User: What surface does this nanobody cover on its target, a PIN domain-containing protein from Cyanophyceae?

Target: MADKIFIDTAAWIALLNSRDALHDKARLIMDNLMKQKHPLITTEFVLMEVADAISSPTVRSKTIDFIDNLLSLPILLIIPASQDLWKAGWQFYKQRPDKEWGLTESVL

Starting nanobody: QVQLVESGGGLVRTGGSLRLSCAASGSISGDLVFKWYRQAPGLQREWIATIHPYRPPEYASSVEGRFTGSRENEETVYLYLNNLEPEDTAVYYCEVQRIGYIDSYWGQGTQVTVSS

This is the structural model for those sequences.
């Protein structure tokens, strides 16, 4: 089984915004992952952050469509926002030793 | 290049029916979402239906129960317009979007005219 790849807020923003410095690289990586049907994972919390980062009304409708269409991407698992998810994530964060390392971008 | 071709518009009497089609031509790959819009003279363009690849269609309340969307295949969809009234007179547009991409493609539109 291939490990799932977690797509974070920055990665989604790079895909959405063609003027992002990482857009072309993110597009290439995502195209390869979709071609390979590689399992992907994200959360509703991440997608809410993406929507909140919208800075212009002129791109708002395209961003809404992009996110809505993700609900139909077969290789993408979107973990629902819930109190259970928040509690589990917070407990995991509290249990990690915070010695000599910080939070990093994660792939599940 | 990707092109959308709408067809099936025409003149129909009140209470009549039409079938619109939207076909994506060219090299377009991936899962496609089709959306239908209409624009009556002097009005803003109105979303009326979304046809998804893996879930039920969605409709605007103004047409729900009268209009039905279906997917013929990965690149072609239909919109069945039933119980047409003069207020349905508009240019009908199709838009296609690839899942995971920001850009979309539009057709030129097909005229539907409903006479009383």
């Amino acid at each position: 089984m291939a490990d799932k790849i977690f797509i974070d807020t920055a990665a989604w923003i790079a895909l959405l915004n063609s003027r992002d410095a990482l857009h072309d690289k993110a597009r290439l990586i995502m195209d390869n992952l979709m071609k390979q049907k590689h399992p992907l994972i994200t959360t509703e919390f991440v997608l809410m952050e993406v929507a909140d980062a919208i800075s212009s009304p002129t791109v708002r409708s395209k961003t809404i469509d992009f996110i809505d269409n993700l609900l139909s991407l077969p290789i993408l698992l979107i973990i629902p926002a819930s109190q259970d998810l928040w509690k589990a994530g917070w407990q995991f964060y509290k249990q990690r030793p915070d010695k000599e390392w910080g939070l990093t971008e994660s792939v599940l | 290049q990707v092109q959308l071709v709408e067809s099936g518009g025409g003149l129909v009497r009140t209470g009549g029916s039409l079938r619109l089609s939207c076909a994506a031509s060219g090299s377009i790959s991936g899962d496609l979402v089709f959306k239908w819009y209409r624009q009556a003279p002097g009005l803003q363009r109105e979303w009326i239906a979304t046809i998804h690849p893996y879930r039920p269609p969605e409709y605007a309340s103004s047409v729900e129960g009268r209009f039905t969307g279906s997917r013929e295949n990965e690149e072609t969809v239909y919109l069945y317009l039933n119980n047409l009234e003069p207020e349905d007179t508009a240019v009908y547009y199709c838009e296609v979007q690839r899942i995971g991409y920001i850009d979309s493609y539009w057709g030129q539109g097909t005229q539907v005219t409903v006479s009383s």

Expert: It covers a mostly helical patch, taking in target residues L16, R27, D31 and the stretch from K62 to the loop at L73 and P74. Numbering is sequential along each chain, rather than by an antibody scheme. All structures and binding changes here are computed predictions, unconfirmed by measurement.

User: What does Q97H do in the binder's CDR3?

Expert: It scores below the starting design. Q97 hydrogen-bonds to the target's D65 and N69, whereas histidine only rests against D65. The rigid ring probably cannot place its polar atoms where the flexible amide does.

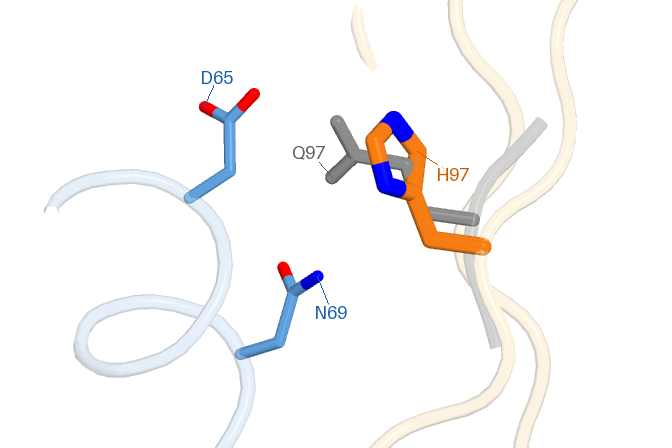
Q97H beside target D65 and N69, with the old side chain gray, the new one orange and target residues blue. Throughout, dashed lines are the polar contacts of just the one model drawn; the text counts only contacts that most of the models share.

User: And Y101D, also in CDR3?

Expert: Predicted affinity falls sharply. Tyrosine lies against target R27 and hydrogen-bonds to target D31, while aspartate only grazes R27 and F66. Binder Q97 also loses hold of target D65. A negative charge near the target's D31 may be unfavorable.

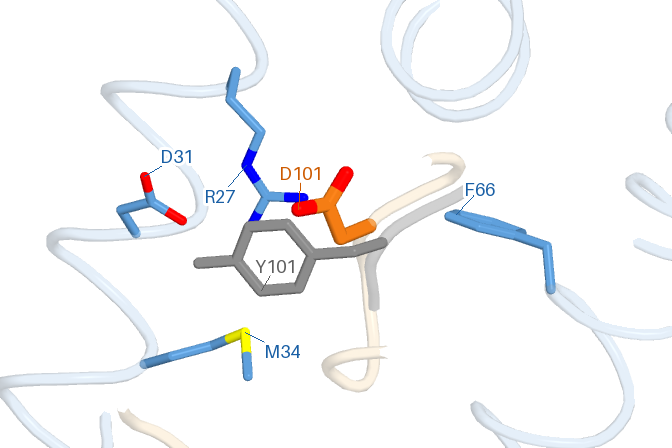
Y101D with target R27, D31, M34 and F66.

User: How does H52N in CDR2 fare?

Expert: It is a predicted gain and becomes the best design so far. Histidine hardly reaches target S72, but asparagine hydrogen-bonds to it, while binder R55 trades its own bond to S72 for packing. The small amide seems well placed to pair with that serine.

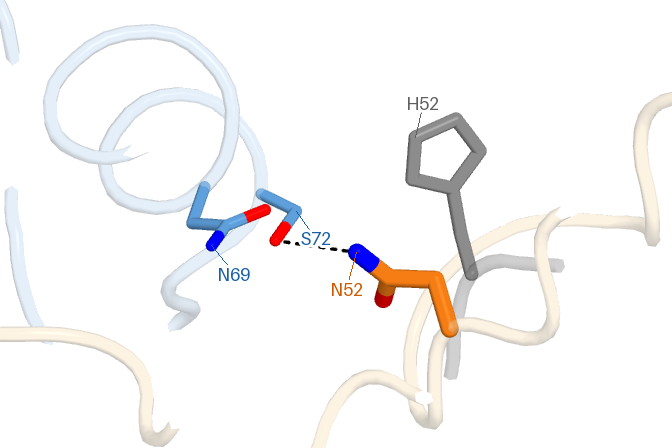
H52N with target N69 and S72.

User: With N52 in place, what about R55S?

Expert: The mutant scores about level with the best design so far and is not kept. Arginine lies against target L71 and S72, while serine makes no lasting contact. Those arginine contacts apparently contribute little.

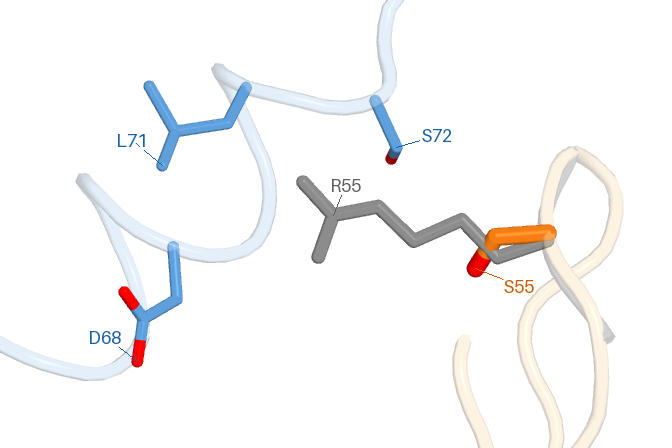
R55S with target D68, L71 and S72.

User: What happens with Q97E?

Expert: Predicted affinity is essentially unchanged, and Q97 stays. Glutamate loses the hydrogen bond to target D65 and brings a like charge near it, but still packs there and bonds to target N69. Since histidine loses both bonds, the one to N69 may matter more.

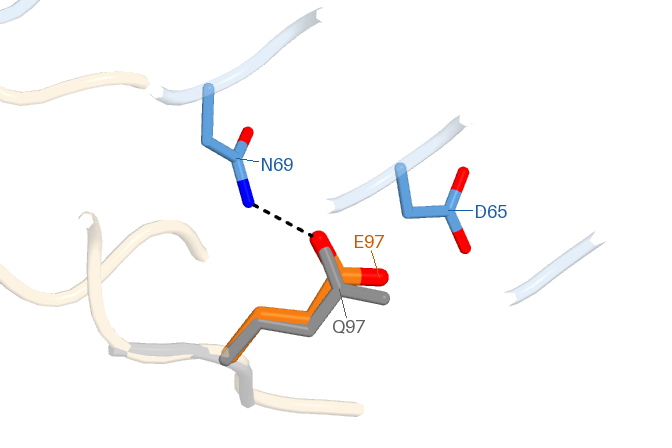
Q97E with target D65 and N69.

User: What about I99Y in CDR3?

Expert: It is far inferior by the score. Isoleucine sits against target N69 and L73, and with tyrosine the complex has no reliably predicted arrangement. The ring may be too bulky, though there are no dependable contacts to show that.

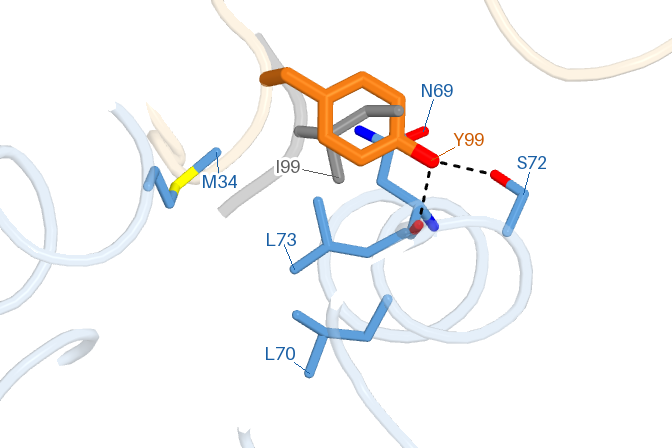
I99Y with target M34, N69, L70, S72 and L73.

User: And I99S?

Expert: This substitution is expected to reduce affinity. Serine still touches target N69 and L73 and adds hydrogen bonds to the backbone of N69 and S72, but binder N52 loses its bond to S72. The new polar contacts apparently do not make up for that and for isoleucine's larger nonpolar surface.

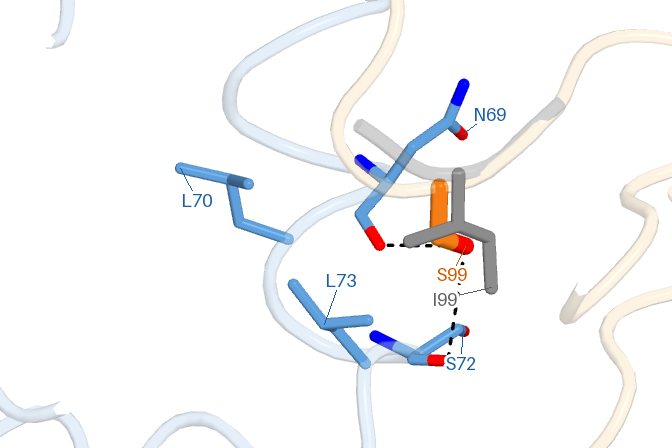
I99S with target N69, L70, S72 and L73.

User: How does I99D compare?

Expert: It is a large predicted loss, and the modelled placement becomes uncertain. Putting a charge where isoleucine meets target L73 is plausibly costly, because a carboxylate resists shedding water. Together, these substitutions suggest a preference for a medium-sized hydrophobic side chain, and I99 stays.

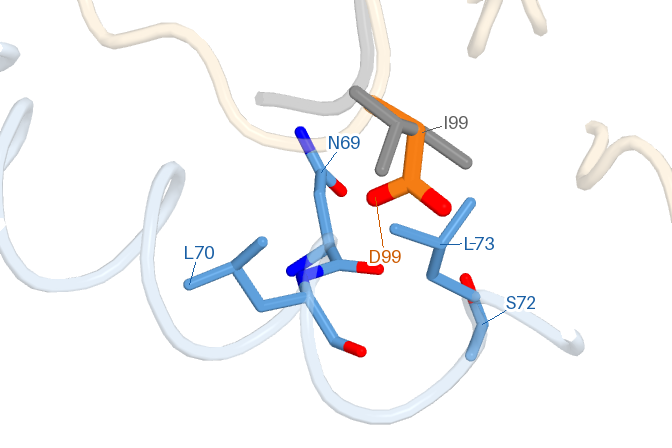
I99D laid onto the earlier design's pose, with target N69, L70, S72 and L73.

User: What does Y101N do?

Expert: It scores roughly the same as the best design so far and is not adopted. Tyrosine's packing on target R27 and D31 and its hydrogen bond to D31 give way to faint contacts, and binder Q97 lets go of target D65. Aspartate loses much the same contacts, so its penalty more likely comes from charge.

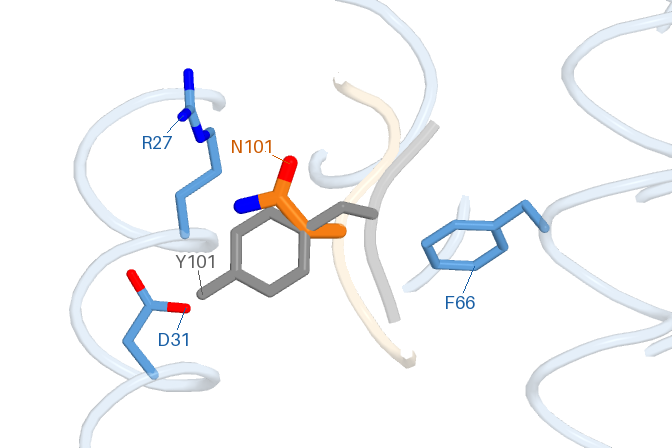
Y101N with target R27, D31 and F66.

User: And Y101P?

Expert: Predicted affinity drops steeply. Proline touches target M30 and D31 but lacks tyrosine's hydrogen bond, and binder I102 slips off target K62. Because asparagine is tolerated without that bond, proline's restricted backbone may be the problem, distorting CDR3.

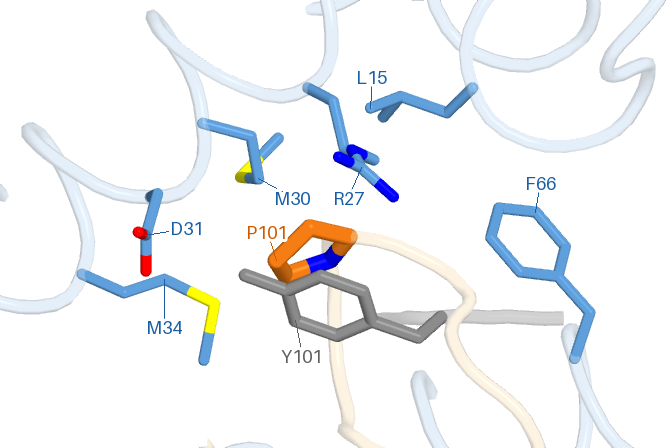
Y101P with target L15, R27, M30, D31, M34 and F66.

User: What about the neighboring substitution, I102D?

Expert: It is expected to enhance affinity and joins H52N in the best design so far. Aspartate keeps isoleucine's contacts with target L16 and K62 and adds salt bridges to R27 and K62. Binder Y101 also gains contact with target M34. A negative charge probably suits this spot because two basic side chains flank it.

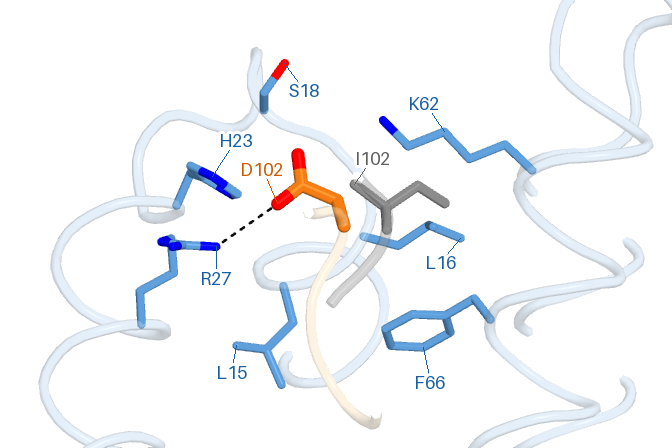
I102D with target L15, L16, S18, H23, R27, K62 and F66.

User: The binder has its own D31, in CDR1. What does D31P do?

Expert: The mutant is superior by the score, so P31 is carried forward. Both residues only brush target L73, so direct contact does not explain the result. Elsewhere, binder Y54 gains packing on L73, and binder R98 forms a salt bridge with the target's D31. Proline may help indirectly, by shaping CDR1 or removing a charge.

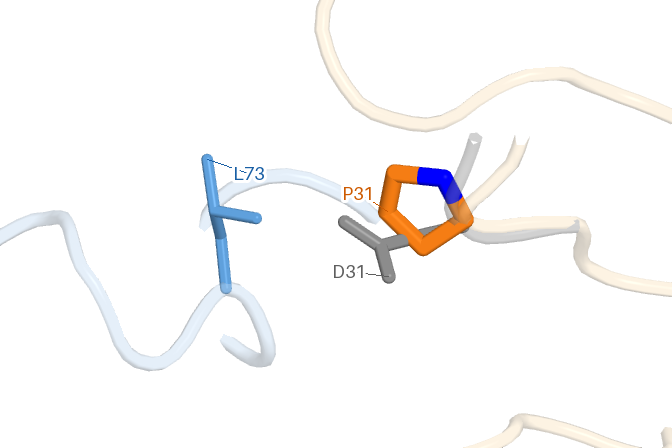
Binder D31P with target L73.

User: On that background, how does Y101K fare?

Expert: It scores far below the best design so far. Tyrosine now spreads over target R27, M30, D31 and M34, hydrogen-bonding to D31 and to the backbone of M30 and D31. Lysine makes a salt bridge with D31 but gives up R27, M34 and the backbone bonds. Given asparagine's earlier result, this position may disfavor either charge, perhaps because target R27 and D31 are both close.

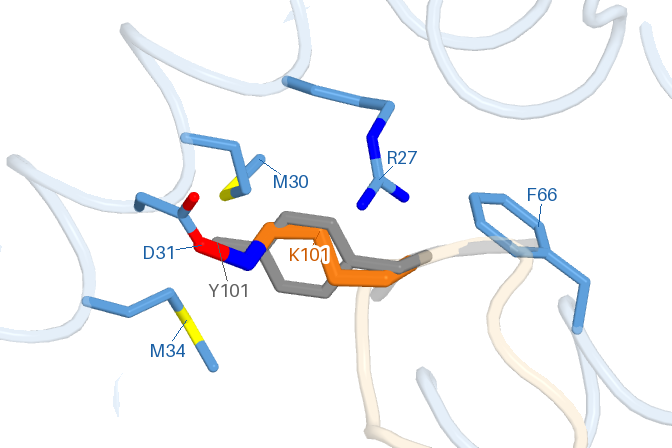
Y101K with target R27, M30, D31, M34 and F66.

User: What happens with R55Y?

Expert: A large loss is predicted. Like arginine in this design, tyrosine hydrogen-bonds to the backbone of target L71 and lies against S72. Only binder Y54's contact with target L73 disappears, which hardly explains so large a change. As serine is tolerated earlier, the ring may fit poorly here.

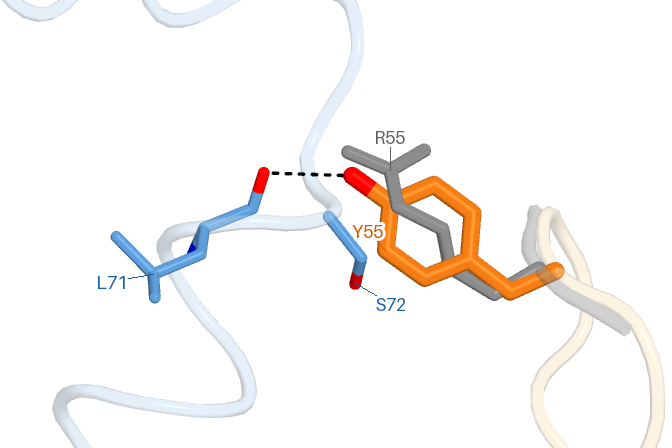
R55Y with target L71 and S72.

User: And Y54K, next to it in CDR2?

Expert: Predicted affinity falls. Tyrosine covers target S72, L73 and P74, while lysine reaches only S72, and binder N52 loses its hydrogen bond. Binder P31 picks up contacts with L73 and P74, but a broad ring seems to suit this largely nonpolar loop better than a charged chain does.

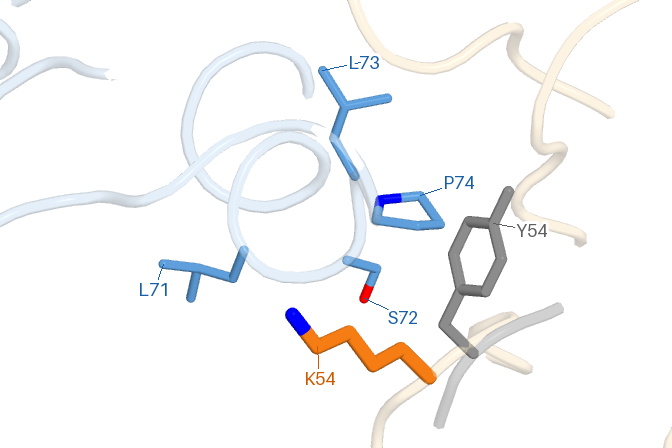
Y54K with target L71, S72, L73 and P74.

User: What does Q97N do?

Expert: It is inferior by the score. Asparagine has glutamine's amide on a chain one carbon shorter, and it scarcely reaches target D65 and N69, losing both hydrogen bonds. Reach appears to matter, since glutamate matches glutamine's length, keeps the N69 bond and is tolerated.

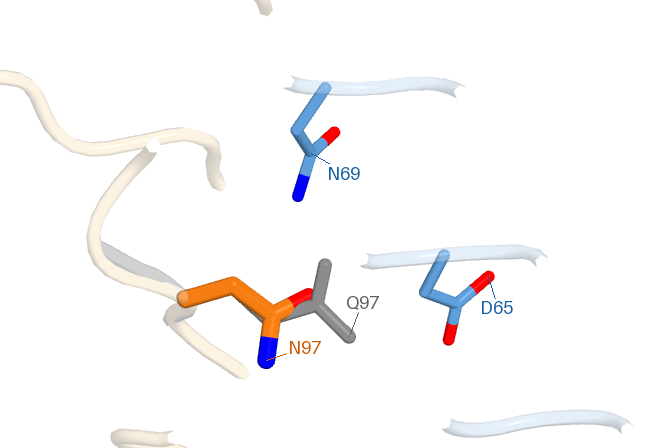
Q97N with target D65 and N69.

User: How about K35R, at the end of CDR1?

Expert: It is expected to reduce affinity greatly. Lysine forms a salt bridge with target D65, whereas arginine merely rests against D65 and hydrogen-bonds to target N69. Binder Q97 also loses its D65 contacts. The charge is the same, so the larger guanidinium group probably upsets this polar cluster.

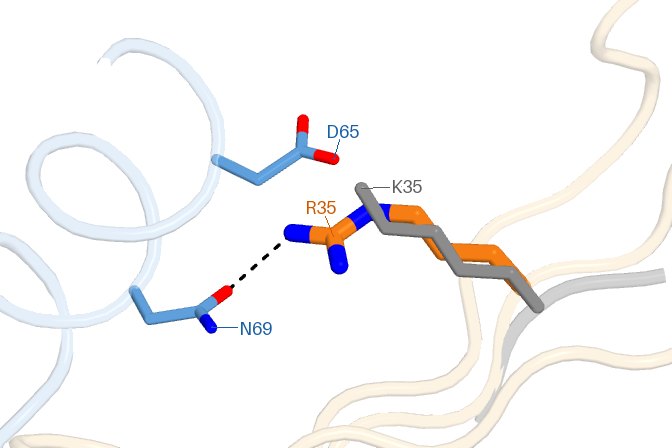
K35R with target D65 and N69.

User: And N52F?

Expert: It scores below the best design so far, so N52 remains. Phenylalanine cannot make asparagine's hydrogen bond to target S72 and only skims S72 and N69. Binder Y54 and R55 each lose a packing contact as well. As with the original histidine, a ring seems less suitable here than a small amide.

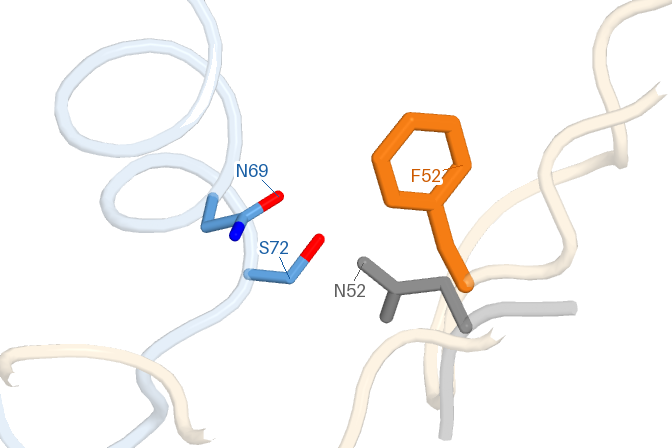
N52F with target N69 and S72.

User: Which design is best overall?

Expert: The one carrying D31P/H52N/I102D, which scores far above the start and has a confidently predicted interface.

Final nanobody: QVQLVESGGGLVRTGGSLRLSCAASGSISGPLVFKWYRQAPGLQREWIATINPYRPPEYASSVEGRFTGSRENEETVYLYLNNLEPEDTAVYYCEVQRIGYDDSYWGQGTQVTVSS

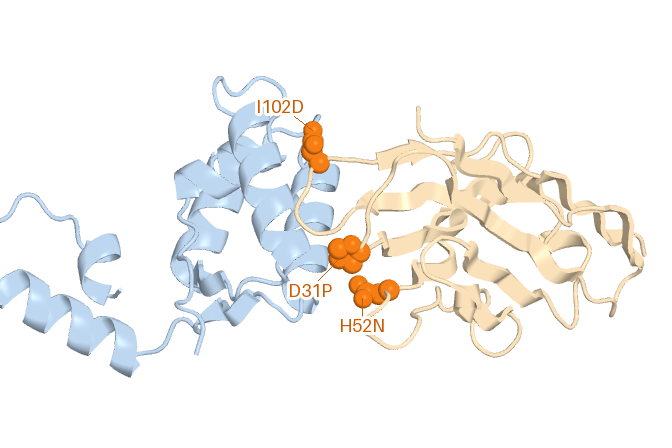
The final complex, with the target pale blue, the binder pale orange and side chains that differ from the start as orange spheres.

User: What does this target want from a binder?

Expert: Around target D65 and N69, the predictions favor lysine at binder position 35 and a side chain of glutamine's reach at 97. Along target N69 to P74, they favor isoleucine at 99, a small hydrogen-bonding amide at 52 and tyrosine at 54. Proline at binder position 31 seems to help indirectly.

Near target R27, they favor an acid at 102, and in the final model binder D102 and D103 both pair with that arginine. Tyrosine at 101 covers the adjoining surface, although asparagine is tolerated in an earlier design, as is serine at 55.

The predictions argue against aspartate, lysine or proline at 101, and against tyrosine, serine or aspartate at 99. They also disfavor histidine or asparagine at 97, arginine at 35, lysine at 54, and the rings tried at 52 and 55.